Designing a minibinder against dimethylmenaquinone methyltransferase

This site on dimethylmenaquinone methyltransferase mixes nonpolar side chains with acidic and basic ones. A binder has to cover the greasy surface without leaving nearby charges stranded away from water or a partner.

Target sequence: MTFQECAEIKEILLAKREELANRLERIKDNLIGGHSADSQEQAQELENAEVMDALGNETRLELSHIAQALQKIKDDTYGICVTCDEKIPVARLKAYPFAERCIRCATAEETKSAR

Starting binder, 70 residues: SLLRRKLREAANILGEVFKEAGVSEDDVKEMKKLIEKGKFDEAVKVIKERGLSKDLIPSVRFYHKYHLQN

In silico complex, binder last:
């Protein structure tokens, strides 16, 4: 992977990290609402909090994947298949930046899991 | 339009992924046409129906989600 290609993917990841961090902050703000003494409003607040918790968990998981990719870029190990140690093609990484395996190794893993 | 340009770019990038996976030229062309029309779920169906590498499915779906829906 060239410097330019890696820099392009890094820019996408950094932009997405900022977007998701902002989303997580808004989710936290929605969870820090006051509580009503009205039981009907409390029931609605609990349902909203459950939705916000689920969105927060998904957002944190995505941020974790981004952090792992950025760390690999920093360590110069980004884009290396964990099974065969060959470079993952740039087009695959552009399409799926979190890919840990080349297509061939990933297909082999799907077969094992499907059993 | 901006959307049409983004769909053409998606088709080019994903077409390269399909070629690297050893997908036939005819199947690549067909899936690129579907992607250019925004029919990402139909491209996924082609992958499943023709026994292509199932790992191509995350590439199609992630690209759609990350680059075109938000």
């Amino acid at each position: 992977m060239t410097f330019q290609e890696c820099a392009e993917i890094k820019e996408i990841l950094l932009a997405k990290r900022e977007e998701l961090a902002n989303r997580l902050e808004r989710i936290k703000d929605n969870l820090i609402g006051g509580h009503s003494a009205d039981s009907q409003e409390q029931a609605q607040e609990l349902e909203n909090a459950e939705v916000m918790d689920a969105l927060g968990n998904e957002t944190r998981l995505e941020l974790s994947h981004i952090a792992q990719a950025l760390q690999k870029i920093k360590d110069d190990t980004y884009g290396i298949c964990v099974t065969c140690d060959e470079k993952i093609p740039v087009a695959r990484l552009k399409a799926y930046p979190f890919a840990e395996r080349c297509i061939r190794c990933a297909t082999a893993e799907e077969t094992k899991s499907a059993r | 339009s901006l959307l049409r340009r983004k769909l053409r770019e998606a088709a080019n990038i994903l077409g390269e992924v399909f070629k690297e996976a050893g997908v036939s030229e005819d199947d690549v062309k067909e899936m690129k046409k579907l992607i250019e029309k925004g029919k990402f779920d139909e491209a996924v169906k082609v992958i499943k129906e023709r026994g292509l590498s199932k790992d191509l499915i995350p590439s199609v779906r992630f690209y759609h989600k990350y680059h075109l829906q938000n």

Every structure and outcome here is computed, and none has been measured. Each round edits the best design so far, called the parent, which stays unchanged unless the edits are carried forward.

Q: Is Glu20Ile + Phe62Tyr an upgrade over the parent?

A: No, it is a predicted downgrade. In the parent, Glu20 rests on target Pro89, and Phe62 on target Tyr96 and Phe98. The variant has no reliable pose, so neither the lost charge nor the added hydroxyl can be singled out.

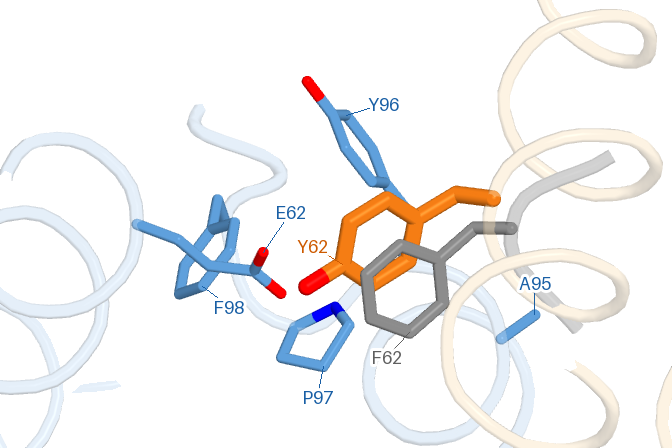
Phe62Tyr is shown with the old side chain gray, the new one orange, and target residues, including Tyr96 and Phe98, blue. Here and below, any dashes link polar atoms that lie close in one sampled model; the discussion ignores those that don't recur across predictions.

Q: Is binding gained or reduced with Phe62Lys?

A: Greatly reduced, the prediction says. The binder trades the ring that meets target Tyr96 and Phe98 for a charged chain and cannot be placed confidently. In this parent, lysine may be a poor cover for those aromatics.

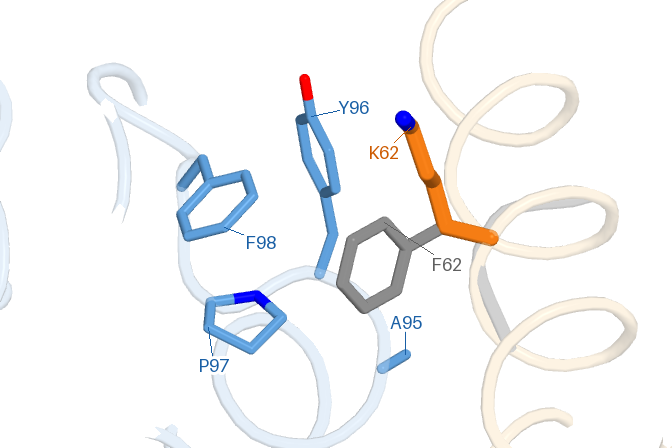
Phe62Lys is overlaid on the parent's pose beside target Tyr96 and Phe98.

Q: If we introduce His67Asp, should we expect improvement?

A: No, expect a steep decline. Binder His67, on helix 4, leans on target Ile12, while the variant's placement is uncertain. A short carboxylate probably suits that hydrocarbon neighbor poorly.

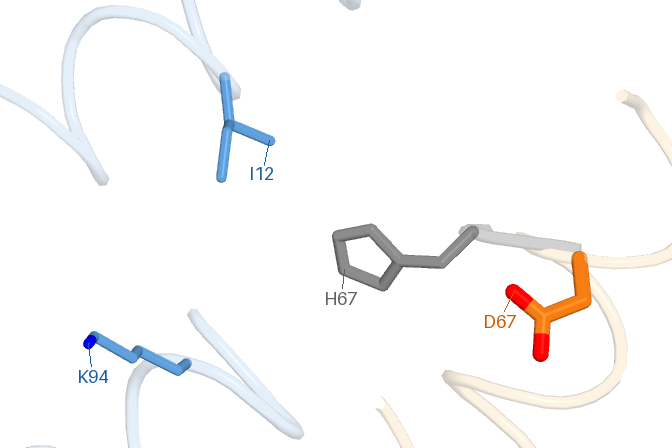
His67Asp is overlaid on the parent's pose near target Ile12 and Lys94.

Q: Should Ser53Glu be avoided?

A: Yes, predicted binding drops. Ser53, in a binder loop, hydrogen bonds to target Thr107. Glutamate yields no dependable pose, perhaps because it is too long for that close contact.

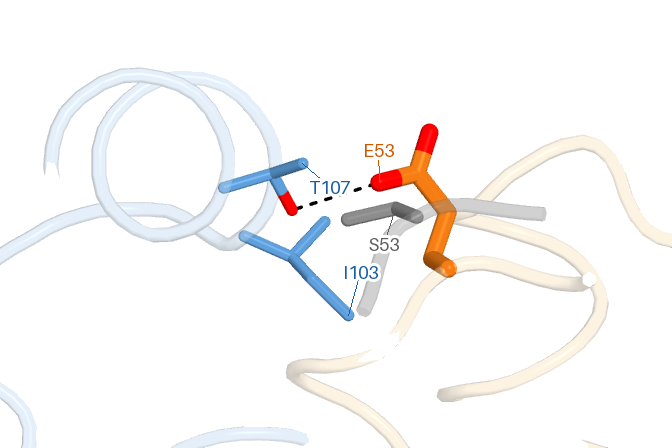
Ser53Glu appears with target Ile103 and Thr107.

Q: Is Ser59Lys + His67Phe worth making?

A: Probably not; binding is predicted to fall sharply. Binder Ser59, on helix 4, grazes target Arg92, Ala95 and Tyr96, and binder His67 meets target Ile12. Lysine might repel that arginine, and phenylalanine lacks histidine's polar nitrogens, but no trustworthy pose supports either explanation.

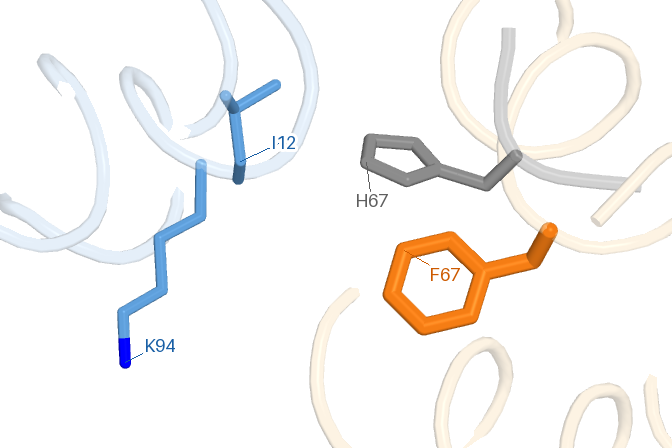
His67Phe is superimposed on the parent's pose near target Ile12 and Lys94.

Q: Does the Ala21Met variant represent an improvement?

A: No, a large predicted regression. Binder Ala21, on helix 1, fits against target Ile103. No clear pose emerges with methionine, suggesting little room beyond a methyl group.

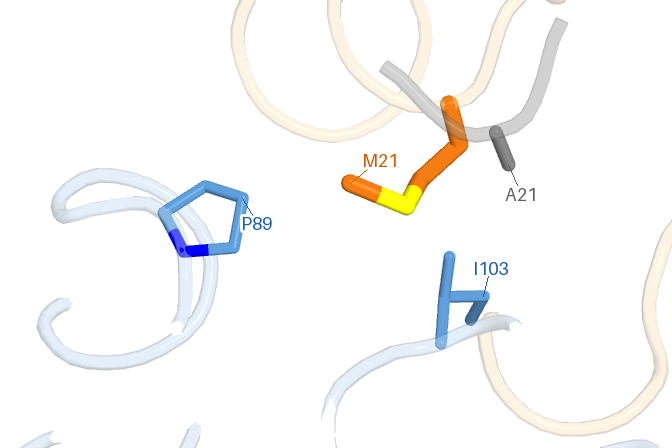
Ala21Met appears with target Pro89 and Ile103.

Q: Is Glu20Tyr an upgrade?

A: No, it is a major downgrade in the model. Binder Glu20 lies against target Pro89, and although aromatic rings often stack on proline, this variant finds no convincing pose. The contacts do not explain why.

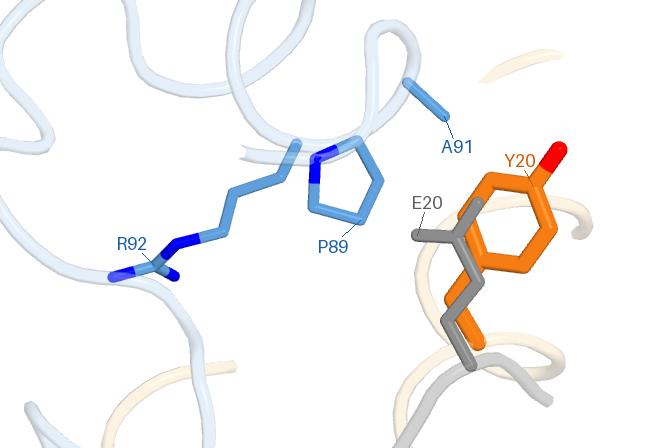
Glu20Tyr is drawn with target Pro89, Ala91 and Arg92.

Q: Is binding gained or reduced with Tyr63Ser?

A: Reduced, by prediction. Binder Tyr63, on helix 4, covers target Ala95. Serine leaves the pose uncertain, plausibly because it offers much less packing surface.

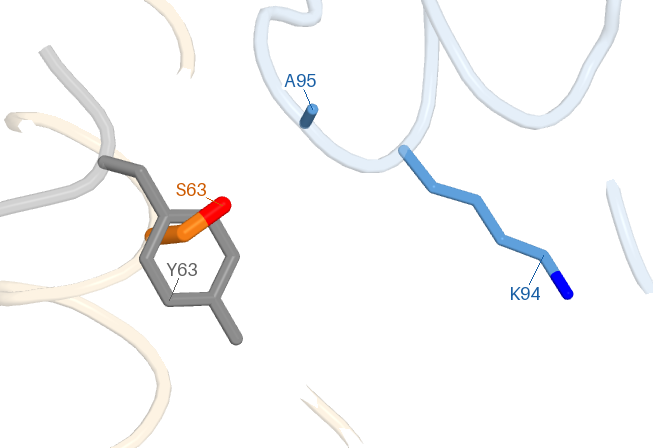
Tyr63Ser appears with target Lys94 and Ala95.

Q: If we introduce Asp55Val, should we expect improvement?

A: Yes, improvement is expected, and the edit is carried forward. Binder Asp55, on helix 4, forms a salt bridge with target Arg92 and touches target Ile103 and Ala106. It also makes a backbone hydrogen bond to target Glu110, whose negative charge sits close to its own. Valine keeps only the Ala106 contact, and binder Ala21 loses touch with Ile103. A nonpolar partner for the alanine and less repulsion may outweigh these losses.

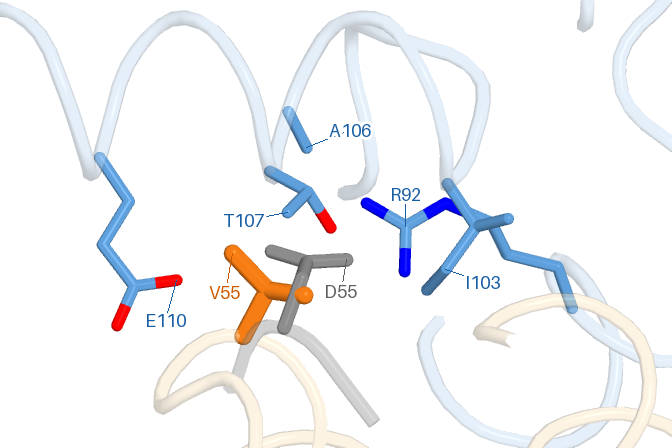
Asp55Val is drawn with target Arg92, Ala106 and Glu110.

Q: Should Val17Trp + Ser59Val be avoided?

A: Yes, predicted binding drops steeply. Binder Val17, on helix 1, sits against target Ala91, while binder Ser59 only brushes the target. Both edits add bulk and no reliable pose results, so crowding at either is plausible.

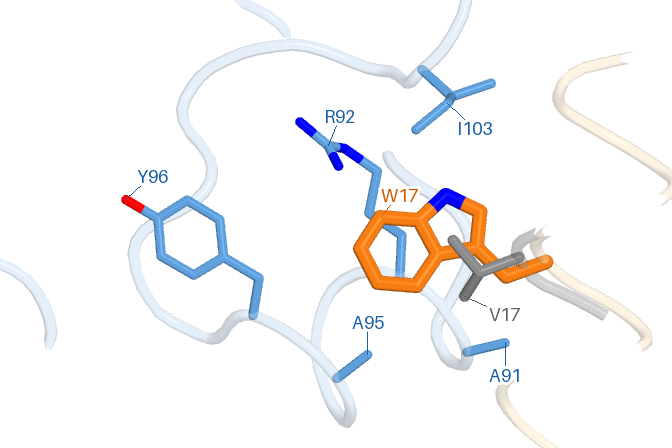
Val17Trp is overlaid on the parent's pose near target Ala91 and Arg92.

Q: Is Val55Glu + Phe62Lys worth making?

A: Not for binding; no real change is expected, and the parent stays. Binder Glu55 still touches target Ala106 and restores the salt bridge to target Arg92, along with the like charge beside Glu110. Binder Lys62 loses target Phe98, keeps Tyr96 and pairs with target Glu62. Packing also grows at binder Ala21, Ser53 and Tyr66. Phe62Lys alone fares badly in the starting design, so its effect seems to depend on context.

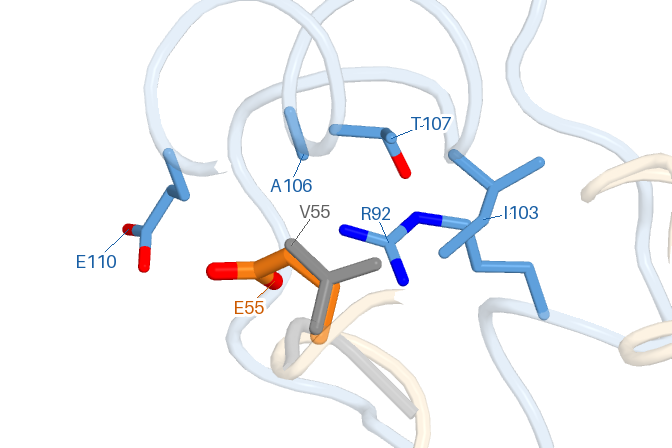
Val55Glu appears with target Arg92, Ala106 and Glu110.

Q: Does the Ile13Trp variant represent an improvement?

A: No, a predicted regression. Binder Ile13, on helix 1, meets target Ala91 and Lys94. Tryptophan keeps both and adds target Val90, while binder Tyr63 and His67 gain packing against Lys94. These extra contacts leave the decline unexplained.

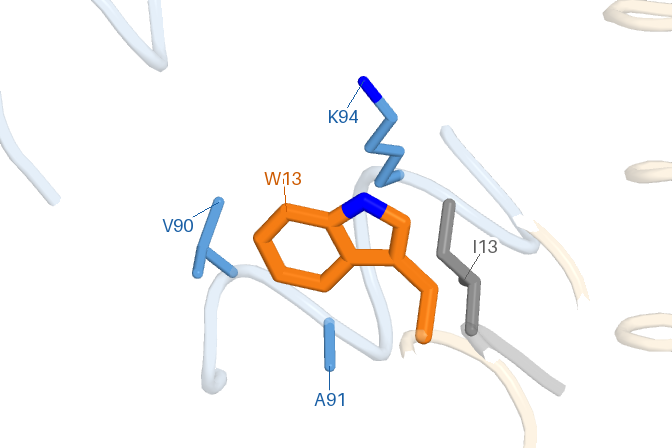
Ile13Trp is drawn with target Val90, Ala91 and Lys94.

Q: Is Ser53Thr + His64Tyr an upgrade?

A: Yes, it is a predicted upgrade, and both edits are carried forward. Binder Thr53 keeps serine's hydrogen bonds to target Thr107 and Glu110, and its branch may steady the loop. Binder position 64, on helix 4, has no lasting target contact before or after. Neither edit can take the credit alone.

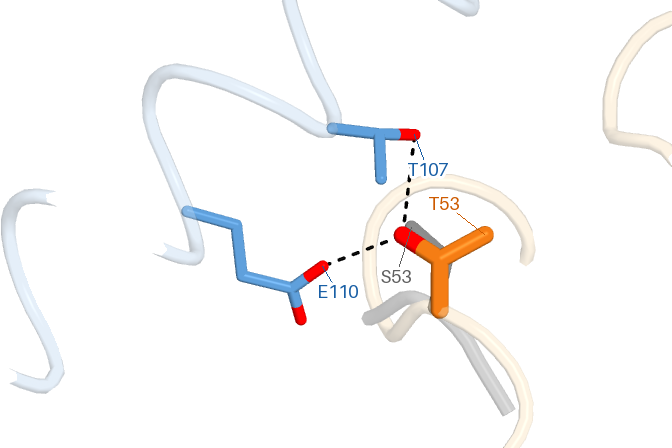
Ser53Thr appears with target Thr107 and Glu110.

Q: Is binding gained or reduced with Val17Leu?

A: Sharply reduced, in the model. Leucine keeps target Ala91 and reaches Arg92, and binder Lys65 gains a salt bridge to target Glu58. However, binder Ile13 leaves Ala91, and binder Thr53 and Lys54 lose their hydrogen bonds to target Glu110. One extra carbon may shift the whole interface.

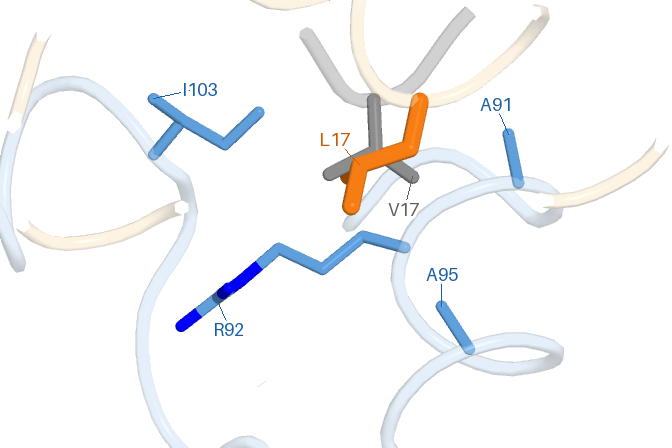
Val17Leu is drawn with target Ala91 and Arg92.

Q: If we introduce Thr53Arg, should we expect improvement?

A: No, expect a large decline. The binder loses the hydroxyl beside target Thr107 and Glu110, and its pose becomes uncertain. With glutamate also unfavorable here, a short hydrogen bonder seems preferable to either charge.

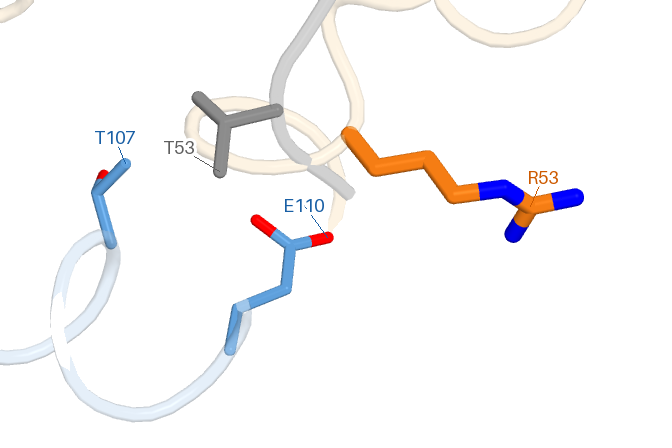
Thr53Arg is overlaid on the parent's pose beside target Thr107 and Glu110.

Q: Should Leu56Ala be avoided?

A: Yes, computed binding drops heavily. Binder Leu56, on helix 4, only skims target Ile103, and alanine makes no steady contact. Although binder Val55 gains target Thr107, hydrogen bonds vanish from binder Thr53 and Lys54 to target Glu110, and from binder Tyr63 to target Ala95. Leucine probably braces the binder's own structure.

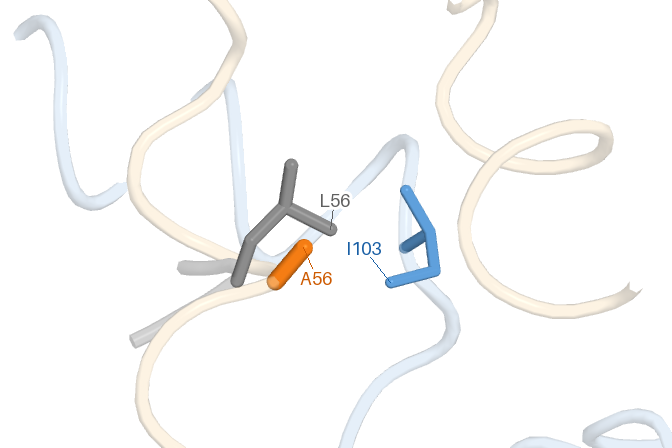
Leu56Ala appears with target Ile103.

Q: Is Ser59Met + Tyr63Ile worth making?

A: Probably not; binding is predicted to fall. Binder Met59 turns glancing contact into packing against target Arg92, Ala95 and Tyr96, and adds Ile103. But binder Ile63 hardly reaches Ala95 and loses the backbone hydrogen bond to it, while binder His67 loses its bond to target Lys94. The new packing may not repay those losses.

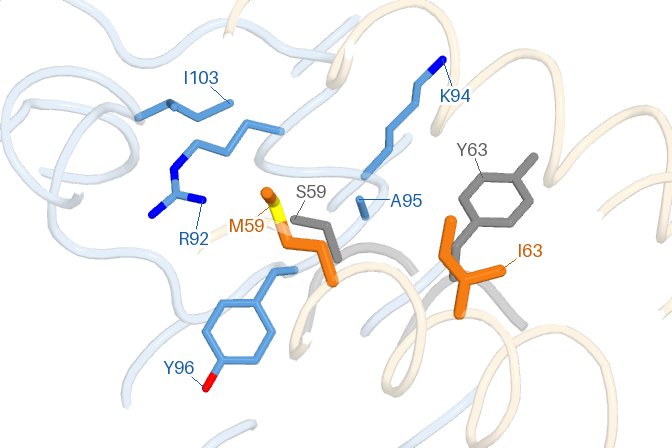
Ser59Met + Tyr63Ile is drawn with target Arg92, Ala95 and Tyr96.

Q: Does the Phe62Met variant represent an improvement?

A: Yes, a predicted improvement, and it is carried forward. Both side chains reach from binder helix 4 to target Tyr96 and Phe98, so the contacts alone do not explain the gain. Flexible, nonpolar methionine may fit the two rings more closely.

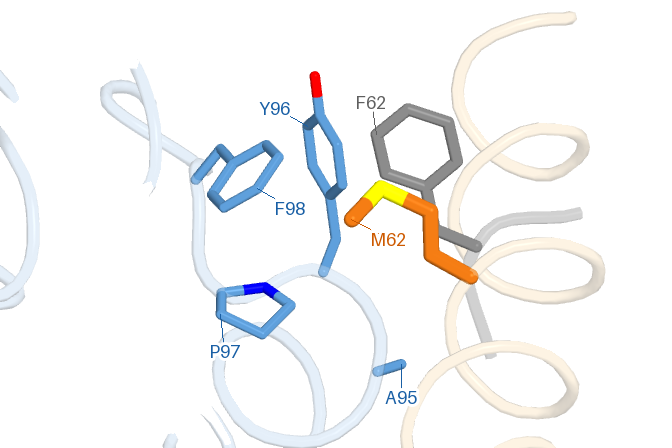
Phe62Met appears with target Tyr96 and Phe98.

Q: Is Tyr66Arg an upgrade?

A: No, it is a predicted downgrade. Binder Tyr66, on helix 4, nestles among target Ile12, Lys16, Glu62 and Phe98 and hydrogen bonds to that glutamate. The variant adopts a different pose, with arginine just grazing target Glu50. Tyrosine's ring and hydroxyl likely anchor the binder in this mixed patch.

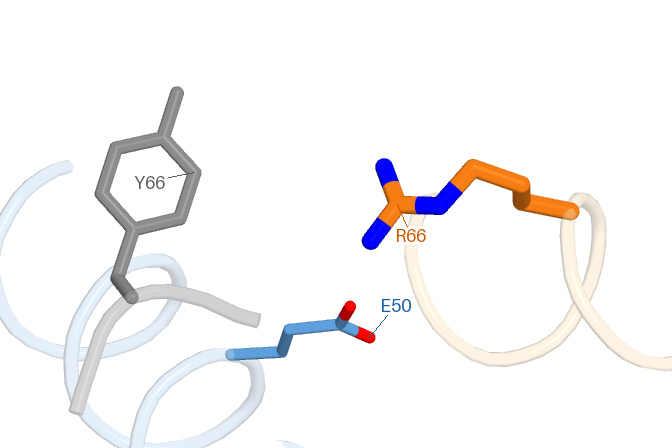
Tyr66Arg is shown near target Glu50, with the parent overlaid on the new pose.

The best design carries Ser53Thr + Asp55Val + Phe62Met + His64Tyr. It is predicted to bind far better than the start, with a confidently modelled interface.

Final sequence: SLLRRKLREAANILGEVFKEAGVSEDDVKEMKKLIEKGKFDEAVKVIKERGLTKVLIPSVRMYYKYHLQN

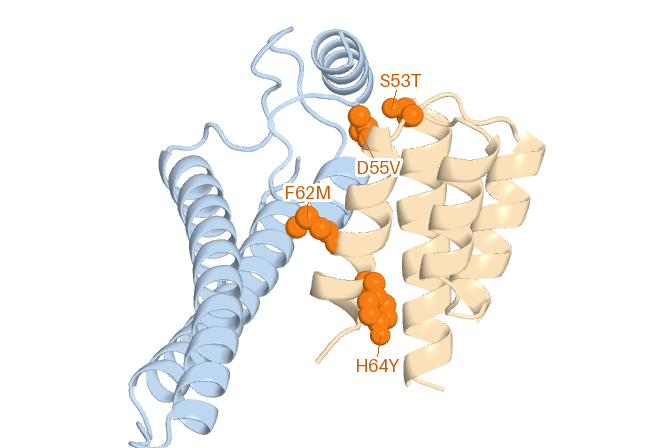
The final complex shows the target pale blue, the binder pale orange and the changed side chains as orange spheres.

The predictions favor a binder whose helix 4 carries most of the interface. Nonpolar Val55 meets target Ala106, and flexible Met62 meets target Tyr96 and Phe98. Rings with polar groups do well nearby: Tyr63 on target Ala95, Tyr66 at target Glu62 and Phe98, and His67 at target Ile12 and Lys94. In the binder's loop, a small hydroxyl side chain at 53 suits target Thr107 and Glu110, apparently supported by binder Leu56.

On binder helix 1, the predictions favor keeping Ile13, Val17, Glu20 and Ala21. They disfavor extra bulk on that face, long charged residues at 53, and trimming at 56 or 63. Added packing is also a poor trade when it comes with the loss of hydrogen bonds to target Glu110, Lys94 or Ala95.